# Fitting a minibinder to a Leptospira DUF1285 protein

A phenylalanine stands on one strand of our target, a DUF1285 domain-containing protein from Leptospira, beside a patch of other hydrophobic residues edged by polar loops. Our 67-residue minibinder approaches this site mainly with its second and fourth helices.

Target sequence: MSDPRKFDSEIIIDAHDRWIFRETEITQEDILKYFRANLHQNEKGVYIENVFGELRENGYLTLNGYPCHITKVISDNSELKFYANDGKIFPFSTIAIYQTDNGNLIGINPIQDKIKYRFNWNAATDFAEFFVEEGEKSFLKVGNLHMEIPIYSETIEVPLPKDYI

Starting binder: MDEEYKEELEKLAEEYANADDLDPEEFLEDLEKLKKALAKDPETLEAFAPDPTAILIAIQELREEKQ

Here is the predicted structure of the unmutated complex.
């Protein structure tokens, strides 16, 4: 895929993960699911790709929050799977799980690491069932996994590319 | 925007605003068919590249008015 045809999608993801287009919040879940499923990244930033027939409209977003959420965590045959509201399912081996300084749980796909996932309450509750306390520490224990969840301290924001500002 | 295209686009948007379920992929496919049916050449077709985000949000607002 080449660079997006349109330089600014005019979509902003705010600090509360709301999708704002030209001062209007995008609220229809079917539309949100479609947009989330069509997020992509390149070295310049994060963009939406709309494909209809021979036409393609791509536009960069401003991310001040999390565009996607992890909504459910299930153990299947002692392997964790993380379900997201972009329609993706991540086995534990394909997504890096962190906690942030302010207490959020997040997931990062290392292949598309600009597109980050915040756990919603349900997913955080699901995930908590797999932790055990050992002394003063809490460990994820599922199948052969026995590990602490690392801290993520880097920024989560993704600005528009400089060429488009 | 061609007046004929604008009229047909408004009809299509109203159809999806009134649907029980909104399917953005189906809407975009119908939009592409409409553009092909009305465009006379490839340059016109490309010049009629609408902002599908803007149209989808217009549909959202119409659906919210009816709810």

Every structure and binding change here is predicted by computation, not observed. Each round alters the incumbent, the best binder so far, and is judged against it.

## Round 1: P42L/T53I

The binder's Pro42 has no lasting target contact, while its Thr53 rests on the target's Ile11, Phe21 and Phe35. Does P42L/T53I help or harm binding?

Prediction: It harms. The model cannot place this variant reliably, so there are no trustworthy contacts to explain why.

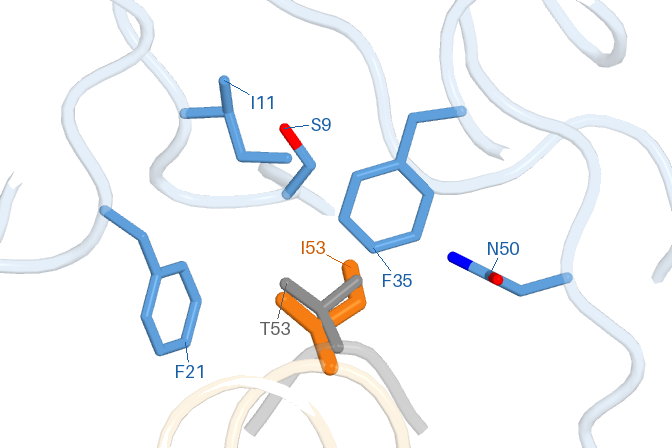
T53I near the target's Ile11, Phe21 and Phe35, with old side chains gray, new ones orange and target residues blue. In every panel, a dashed line is a polar contact in that particular model; the text follows the consensus of the predictions, so the two can differ.

## Round 2: L22V/T53I

The same Thr53 change now accompanies one at the binder's Leu22, a loop residue against the target's Ile31. Does L22V/T53I make a weaker binder?

Prediction: Yes, weaker, again with an uncertain pose. Both variants share T53I, but neither isolates it.

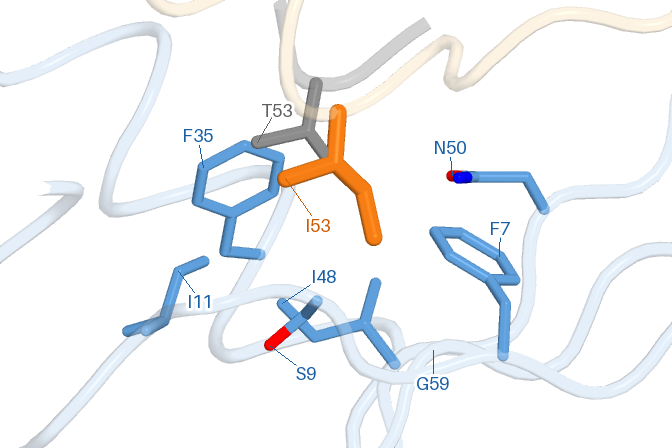
T53I near the target's Phe7, Ile11, Phe35 and Ile48.

## Round 3: Q60R/E64D

The binder's Gln60 hydrogen-bonds to the target's backbone at Glu25, Thr27 and Gln28, and its Glu64 bonds to Thr27. How does Q60R/E64D alter recognition?

Prediction: Recognition worsens, and no dependable pose emerges. Arginine's side chain cannot accept hydrogen bonds as glutamine's can, and aspartate has less reach than glutamate, so either might disturb this network.

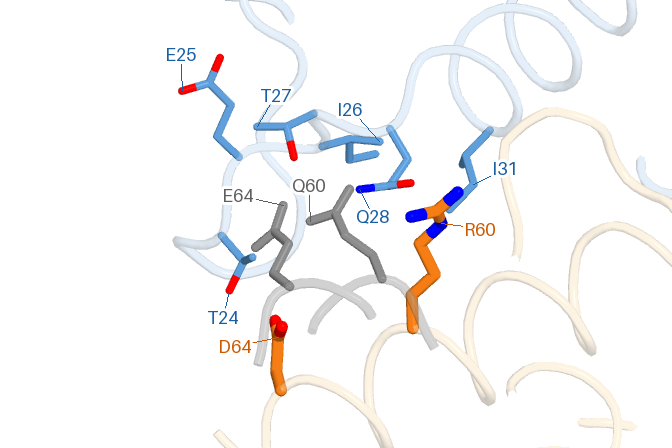
Q60R/E64D laid onto the earlier pose, beside the target's Glu25, Thr27 and Gln28.

## Round 4: P24V/E32A

In helix 2, the binder's Pro24 touches the target's Asp30, Ile31 and Tyr34, and its Glu32 touches Phe52 and Gly53. Does P24V/E32A tighten or loosen the modelled complex?

Prediction: It tightens the complex greatly and becomes the incumbent. Val24 keeps the target's Ile31 and Tyr34, and Ala32 keeps Phe52. Valine may fit the hydrophobic surface better, or removing a charge beside an aromatic ring may help.

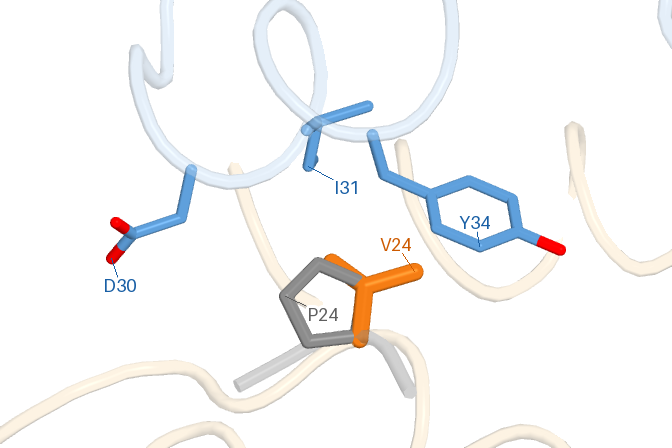
P24V beside the target's Asp30, Ile31 and Tyr34.

## Round 5: L28V/L56I

The binder's Leu28 spans the target's Tyr34 and Phe52, and its Leu56 lies on Ile31 and Phe35. Is L28V/L56I a help or a hindrance to binding?

Prediction: A large hindrance. Ile56 adds the target's Tyr34, but Val28 loses Phe52. Valine is probably too short to bridge the rings, and both new residues are beta-branched, which helices tend to dislike.

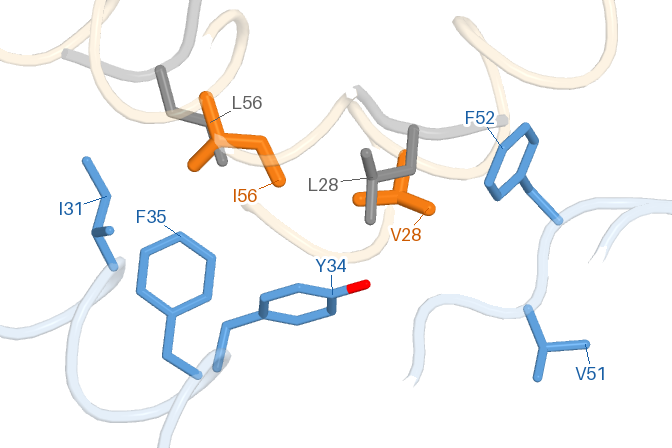
L28V/L56I among the target's Ile31, Tyr34, Phe35 and Phe52.

## Round 6: L22S/P52Y

The binder's Leu22 touches the target's Asp30 and Ile31, with a backbone hydrogen bond to Asp30. The binder's Pro52 meets the target's Phe52. Does L22S/P52Y weaken binding?

Prediction: Yes, by a wide margin. Ser22 bonds to the target's Asp30 but leaves Ile31, while Tyr52 lies against Asn50 and Phe52. Lost hydrophobic cover or crowding by tyrosine could be responsible.

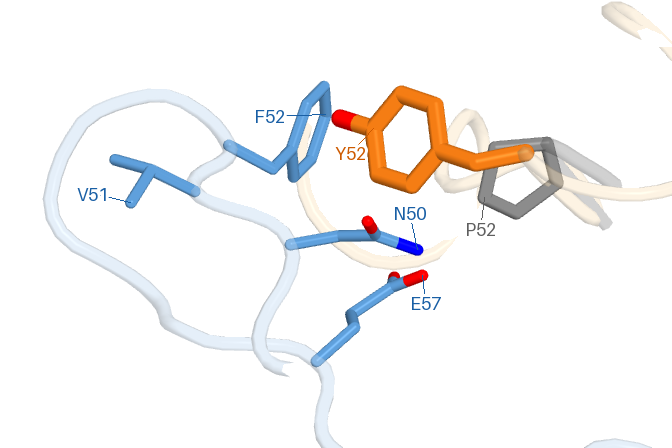
P52Y near the target's Asn50, Phe52 and Glu57.

## Round 7: E29I/L31R

The binder's Glu29 only grazes the target's Gly53, whereas its Leu31 sits against Phe52. What does E29I/L31R do to recognition?

Prediction: Recognition worsens. Arg31 forms a salt bridge with the target's Glu57 but gives up Phe52, which Ile29 merely brushes. An exposed ion pair seems poor payment for hydrophobic packing.

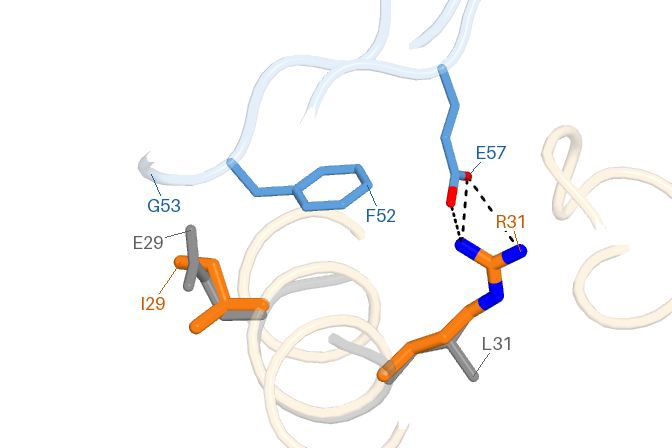
E29I/L31R around the target's Phe52, Gly53 and Glu57.

## Round 8: L22N/I57Y

The binder's Leu22 covers the target's Asp30 and Ile31, and its Ile57 nestles among Phe21, Thr24 and Ile26. Does L22N/I57Y draw the modelled complex tighter or loosen it?

Prediction: It loosens the complex. Tyr57 gains a hydrogen bond to the target's Thr24 but loses Ile26, and Asn22 scarcely reaches Asp30. Both surrender hydrophobic contact, the likely cost.

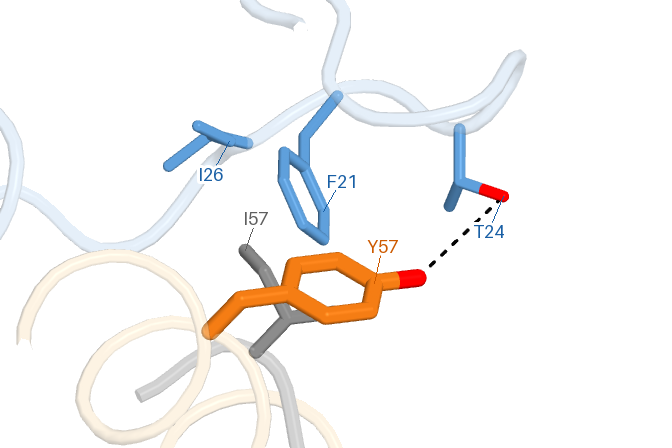
I57Y beside the target's Phe21, Thr24 and Ile26.

## Round 9: V24L/Q60M

The binder's Val24 rests on the target's Ile31 and Tyr34, and its Gln60 bonds to the loop from Glu25 to Gln28. Does binding gain or suffer from V24L/Q60M?

Prediction: It suffers badly, and the pose is unreliable. Methionine cannot reproduce glutamine's hydrogen bonds, though the larger Leu24 may also be at fault.

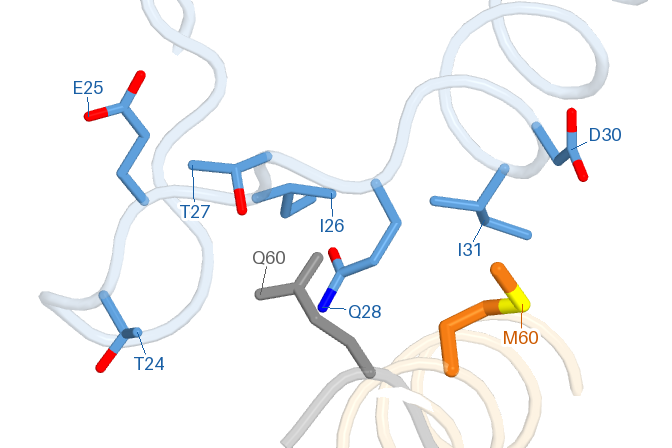
Q60M near the target's Glu25, Ile26, Thr27 and Gln28.

## Round 10: E25D/P52D

The binder's Glu25 leans on the target's Tyr34, and its Pro52 on Phe52. Is the binder weaker with E25D/P52D?

Prediction: Yes, weaker. Asp25 retains the target's Tyr34, but Asp52 finds no stable partner. A carboxylate probably sits poorly near the target's Phe52 and acidic Glu57.

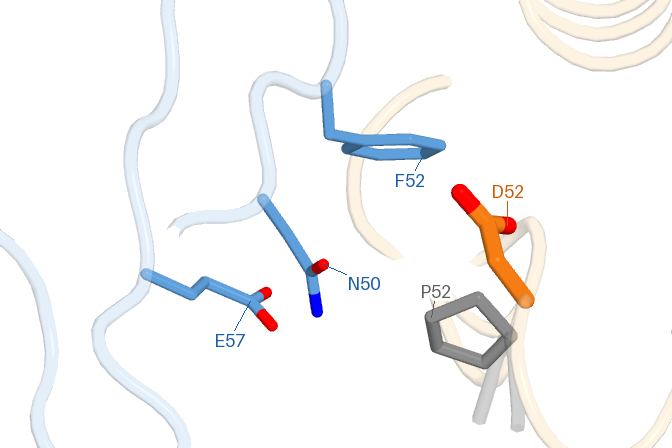
P52D near the target's Asn50, Phe52 and Glu57.

## Round 11: P52A/E61K

The binder's Pro52 still touches the target's Phe52, and its Glu61 just skims Thr24. How does P52A/E61K affect recognition?

Prediction: Recognition improves, giving a new incumbent. Ala52 makes a backbone hydrogen bond to the target's Glu57, and Lys61 settles against Thr24. Unlike proline, alanine has a backbone NH to donate, and lysine may suit this acidic neighbourhood. Either could explain the gain.

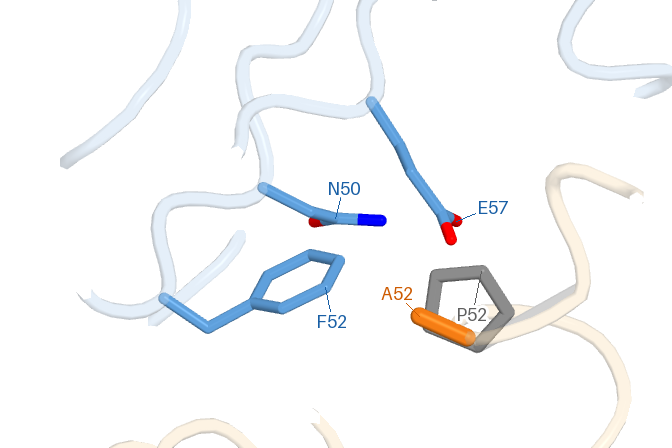
P52A beside the target's Asn50, Phe52 and Glu57.

## Round 12: D51S/R63M

The binder's Asp51 makes a backbone hydrogen bond to the target's Glu57, with their negative charges close together. The binder's Arg63 hardly meets the target's Gln28. In the model, does D51S/R63M tighten or loosen the complex?

Prediction: It tightens the complex and takes over as incumbent. Ser51 only brushes the target's Glu57, while Met63 packs against Gln28. Relieved repulsion and added packing plausibly outweigh the lost bond.

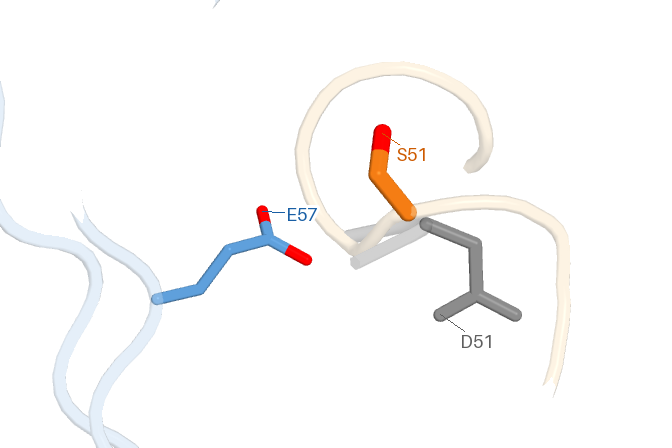
D51S beside the target's Glu57.

## Round 13: A52Q/E64R

The binder's Ala52 now touches the target's Phe52 as well as bonding to Glu57, and its Glu64 bonds to Thr27. Will A52Q/E64R help binding or harm it?

Prediction: It harms binding severely. Gln52 touches the target's Asn50 and Phe52, but the binder's positions 52 and 53 both lose their backbone bonds to Glu57. Arg64 forfeits the Thr27 bond. Glutamine's bulk may push the start of helix 4 out of place.

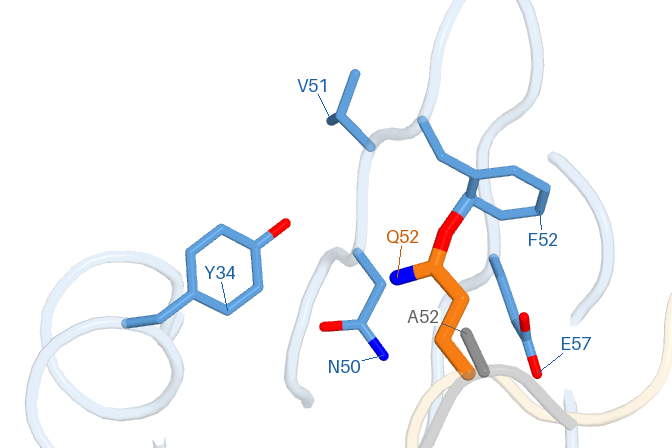
A52Q near the target's Asn50, Phe52 and Glu57.

## Round 14: T53I/I57V

The binder's Thr53 now lies on the target's Phe21 and Phe35 and bonds to Asn50 and Glu57. The binder's Ile57 touches the target's Phe21, Thr24 and Ile26. Does T53I/I57V leave a weaker binder?

Prediction: No, binding is about the same, and the incumbent stays. Val57 keeps the same partners. Ile53 drops the hydrogen bonds but adds the target's Phe7, Ser9, Ile11 and Ile48, perhaps an even trade.

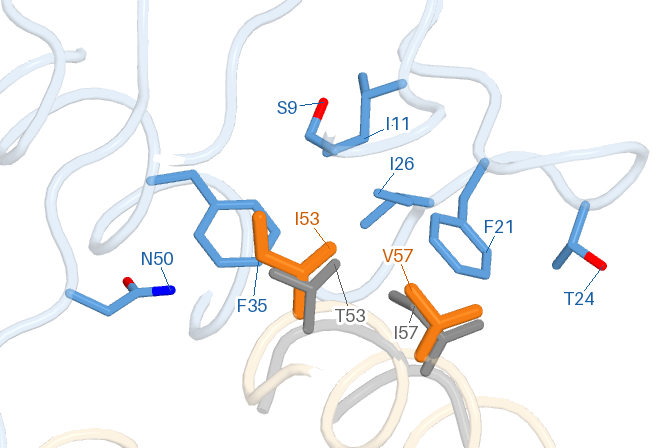
T53I/I57V among the target's Ile11, Phe21, Ile26 and Phe35.

## Round 15: E25R/Q60H

The binder's Glu25 lies along the target's Tyr34, and its Gln60 grips the backbone around Thr27. How does recognition respond to E25R/Q60H?

Prediction: It worsens sharply. Arg25 has no lasting contact, and His60 touches the target's Gln28 and Ile31 without the backbone bonds. A rigid ring probably cannot match the geometry of glutamine's amide.

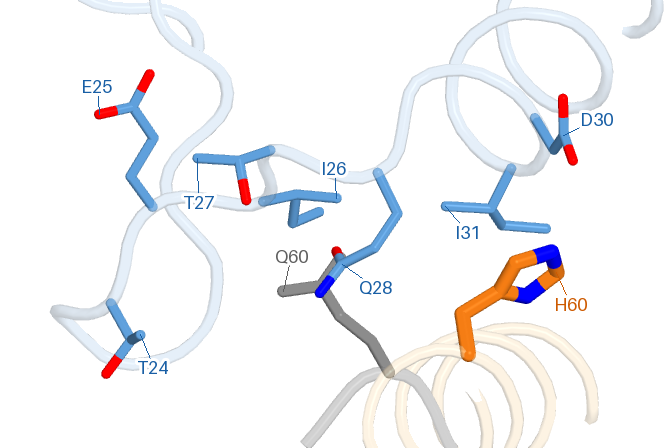
Q60H near the target's Thr27, Gln28 and Ile31.

## Round 16: L28A/A52G

The binder's Leu28 bridges the target's Tyr34 and Phe52, and its Ala52 contacts Phe52 and Glu57. Is the modelled complex tighter or looser with L28A/A52G?

Prediction: Much looser. Ala28 loses the target's Tyr34, and Gly52 keeps the Glu57 bond but loses Phe52. Both changes strip packing from the aromatic rings, and glycine may also destabilise the helix.

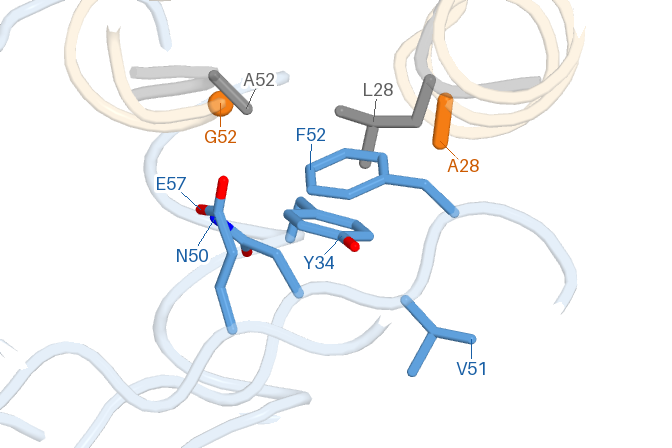
L28A/A52G around the target's Tyr34, Phe52 and Glu57.

## Round 17: P42L/T53I

Round 1's changes return on the present incumbent, whose Pro42 stays clear of the target and whose Thr53 meets the target's Phe21, Phe35, Asn50 and Glu57. Does P42L/T53I help or harm binding here?

Prediction: Neither, really, so the incumbent stays. Leu42 reaches the target's Leu55, and Ile53 again swaps hydrogen bonds for wider packing. The contrast with round 1 suggests that a change's effect depends on the surrounding design.

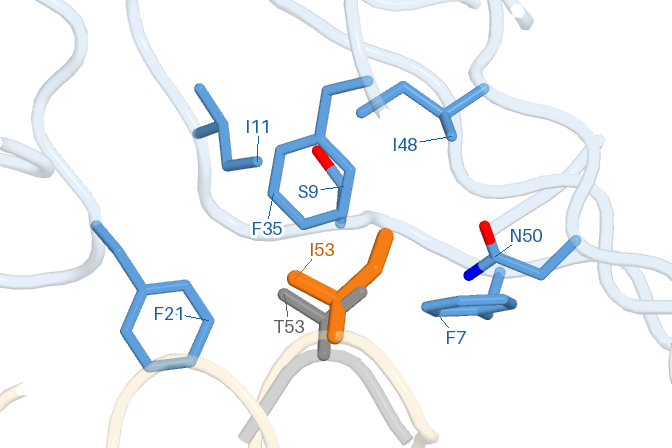
T53I among the target's Phe7, Ile11, Phe21, Phe35 and Ile48.

## Round 18: I57Y/E64S

The binder's Ile57 sits among the target's Phe21, Thr24 and Ile26, and its Glu64 bonds to Thr27. Does I57Y/E64S weaken the binder?

Prediction: Yes, greatly. The pose shifts, Tyr57 retains only the target's Phe21, and Ser64 loses Thr27. Tyrosine may be too bulky here and serine too short.

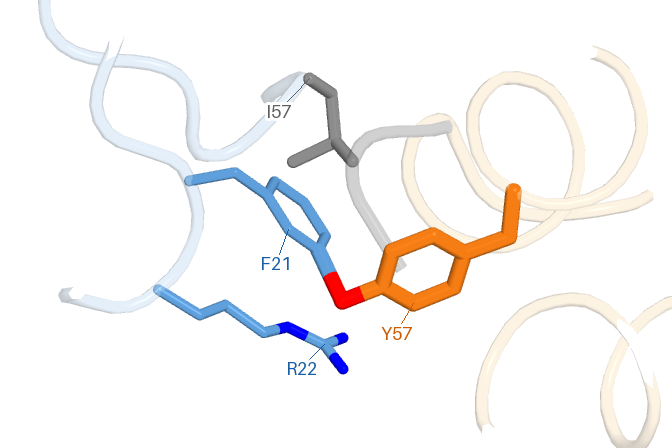
I57Y near the target's Phe21 and Arg22, with the old binder laid onto the new pose.

## What this target wants

The best design comes from round 12 and carries P24V/E32A/D51S/P52A/E61K/R63M. It has a confidently modelled interface and is predicted to bind far better than the start.

Final binder: MDEEYKEELEKLAEEYANADDLDVEEFLEDLAKLKKALAKDPETLEAFAPSATAILIAIQKLMEEKQ

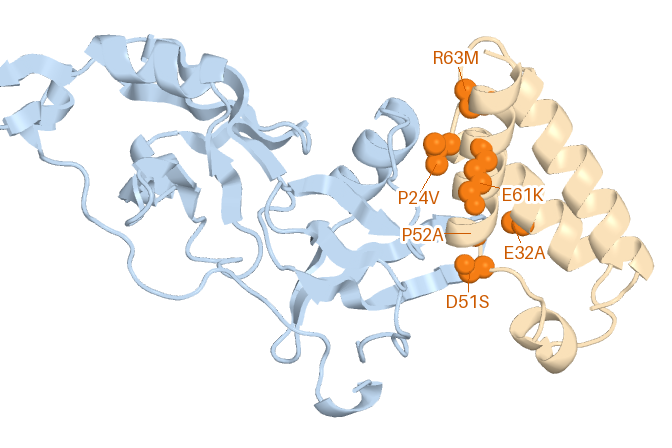
The final complex, with the target pale blue, the binder pale orange and the changed side chains as orange spheres.

Since the changes came in pairs, each position's role is an inference. The predictions favor hydrophobic cover for the target's Ile31, Tyr34 and Phe52, supplied by the binder's Leu22, Val24, Leu28, Leu31 and Ala32. Variants that shorten Leu22 or Leu28, or put a charge at 31, all fare worse, as do those replacing the binder's Glu25.

Around the start of helix 4, they favor an uncharged binder residue at 51 and alanine at 52, whose methyl group meets the target's Phe52 while its backbone bonds to Glu57. Binder position 53 takes threonine or, in the later designs, isoleucine. The binder's Leu56 and a compact aliphatic residue at 57 cover the target's Phe35, Phe21 and Ile26.

Along the target's polar loop, they favor the binder's Gln60 for backbone hydrogen bonds and Glu64 for Thr27, with Lys61 and Met63 packing alongside. They disfavor acids near the target's Glu57, bulk at binder position 52, tyrosine at 57, and any tested replacement for Gln60 or Glu64.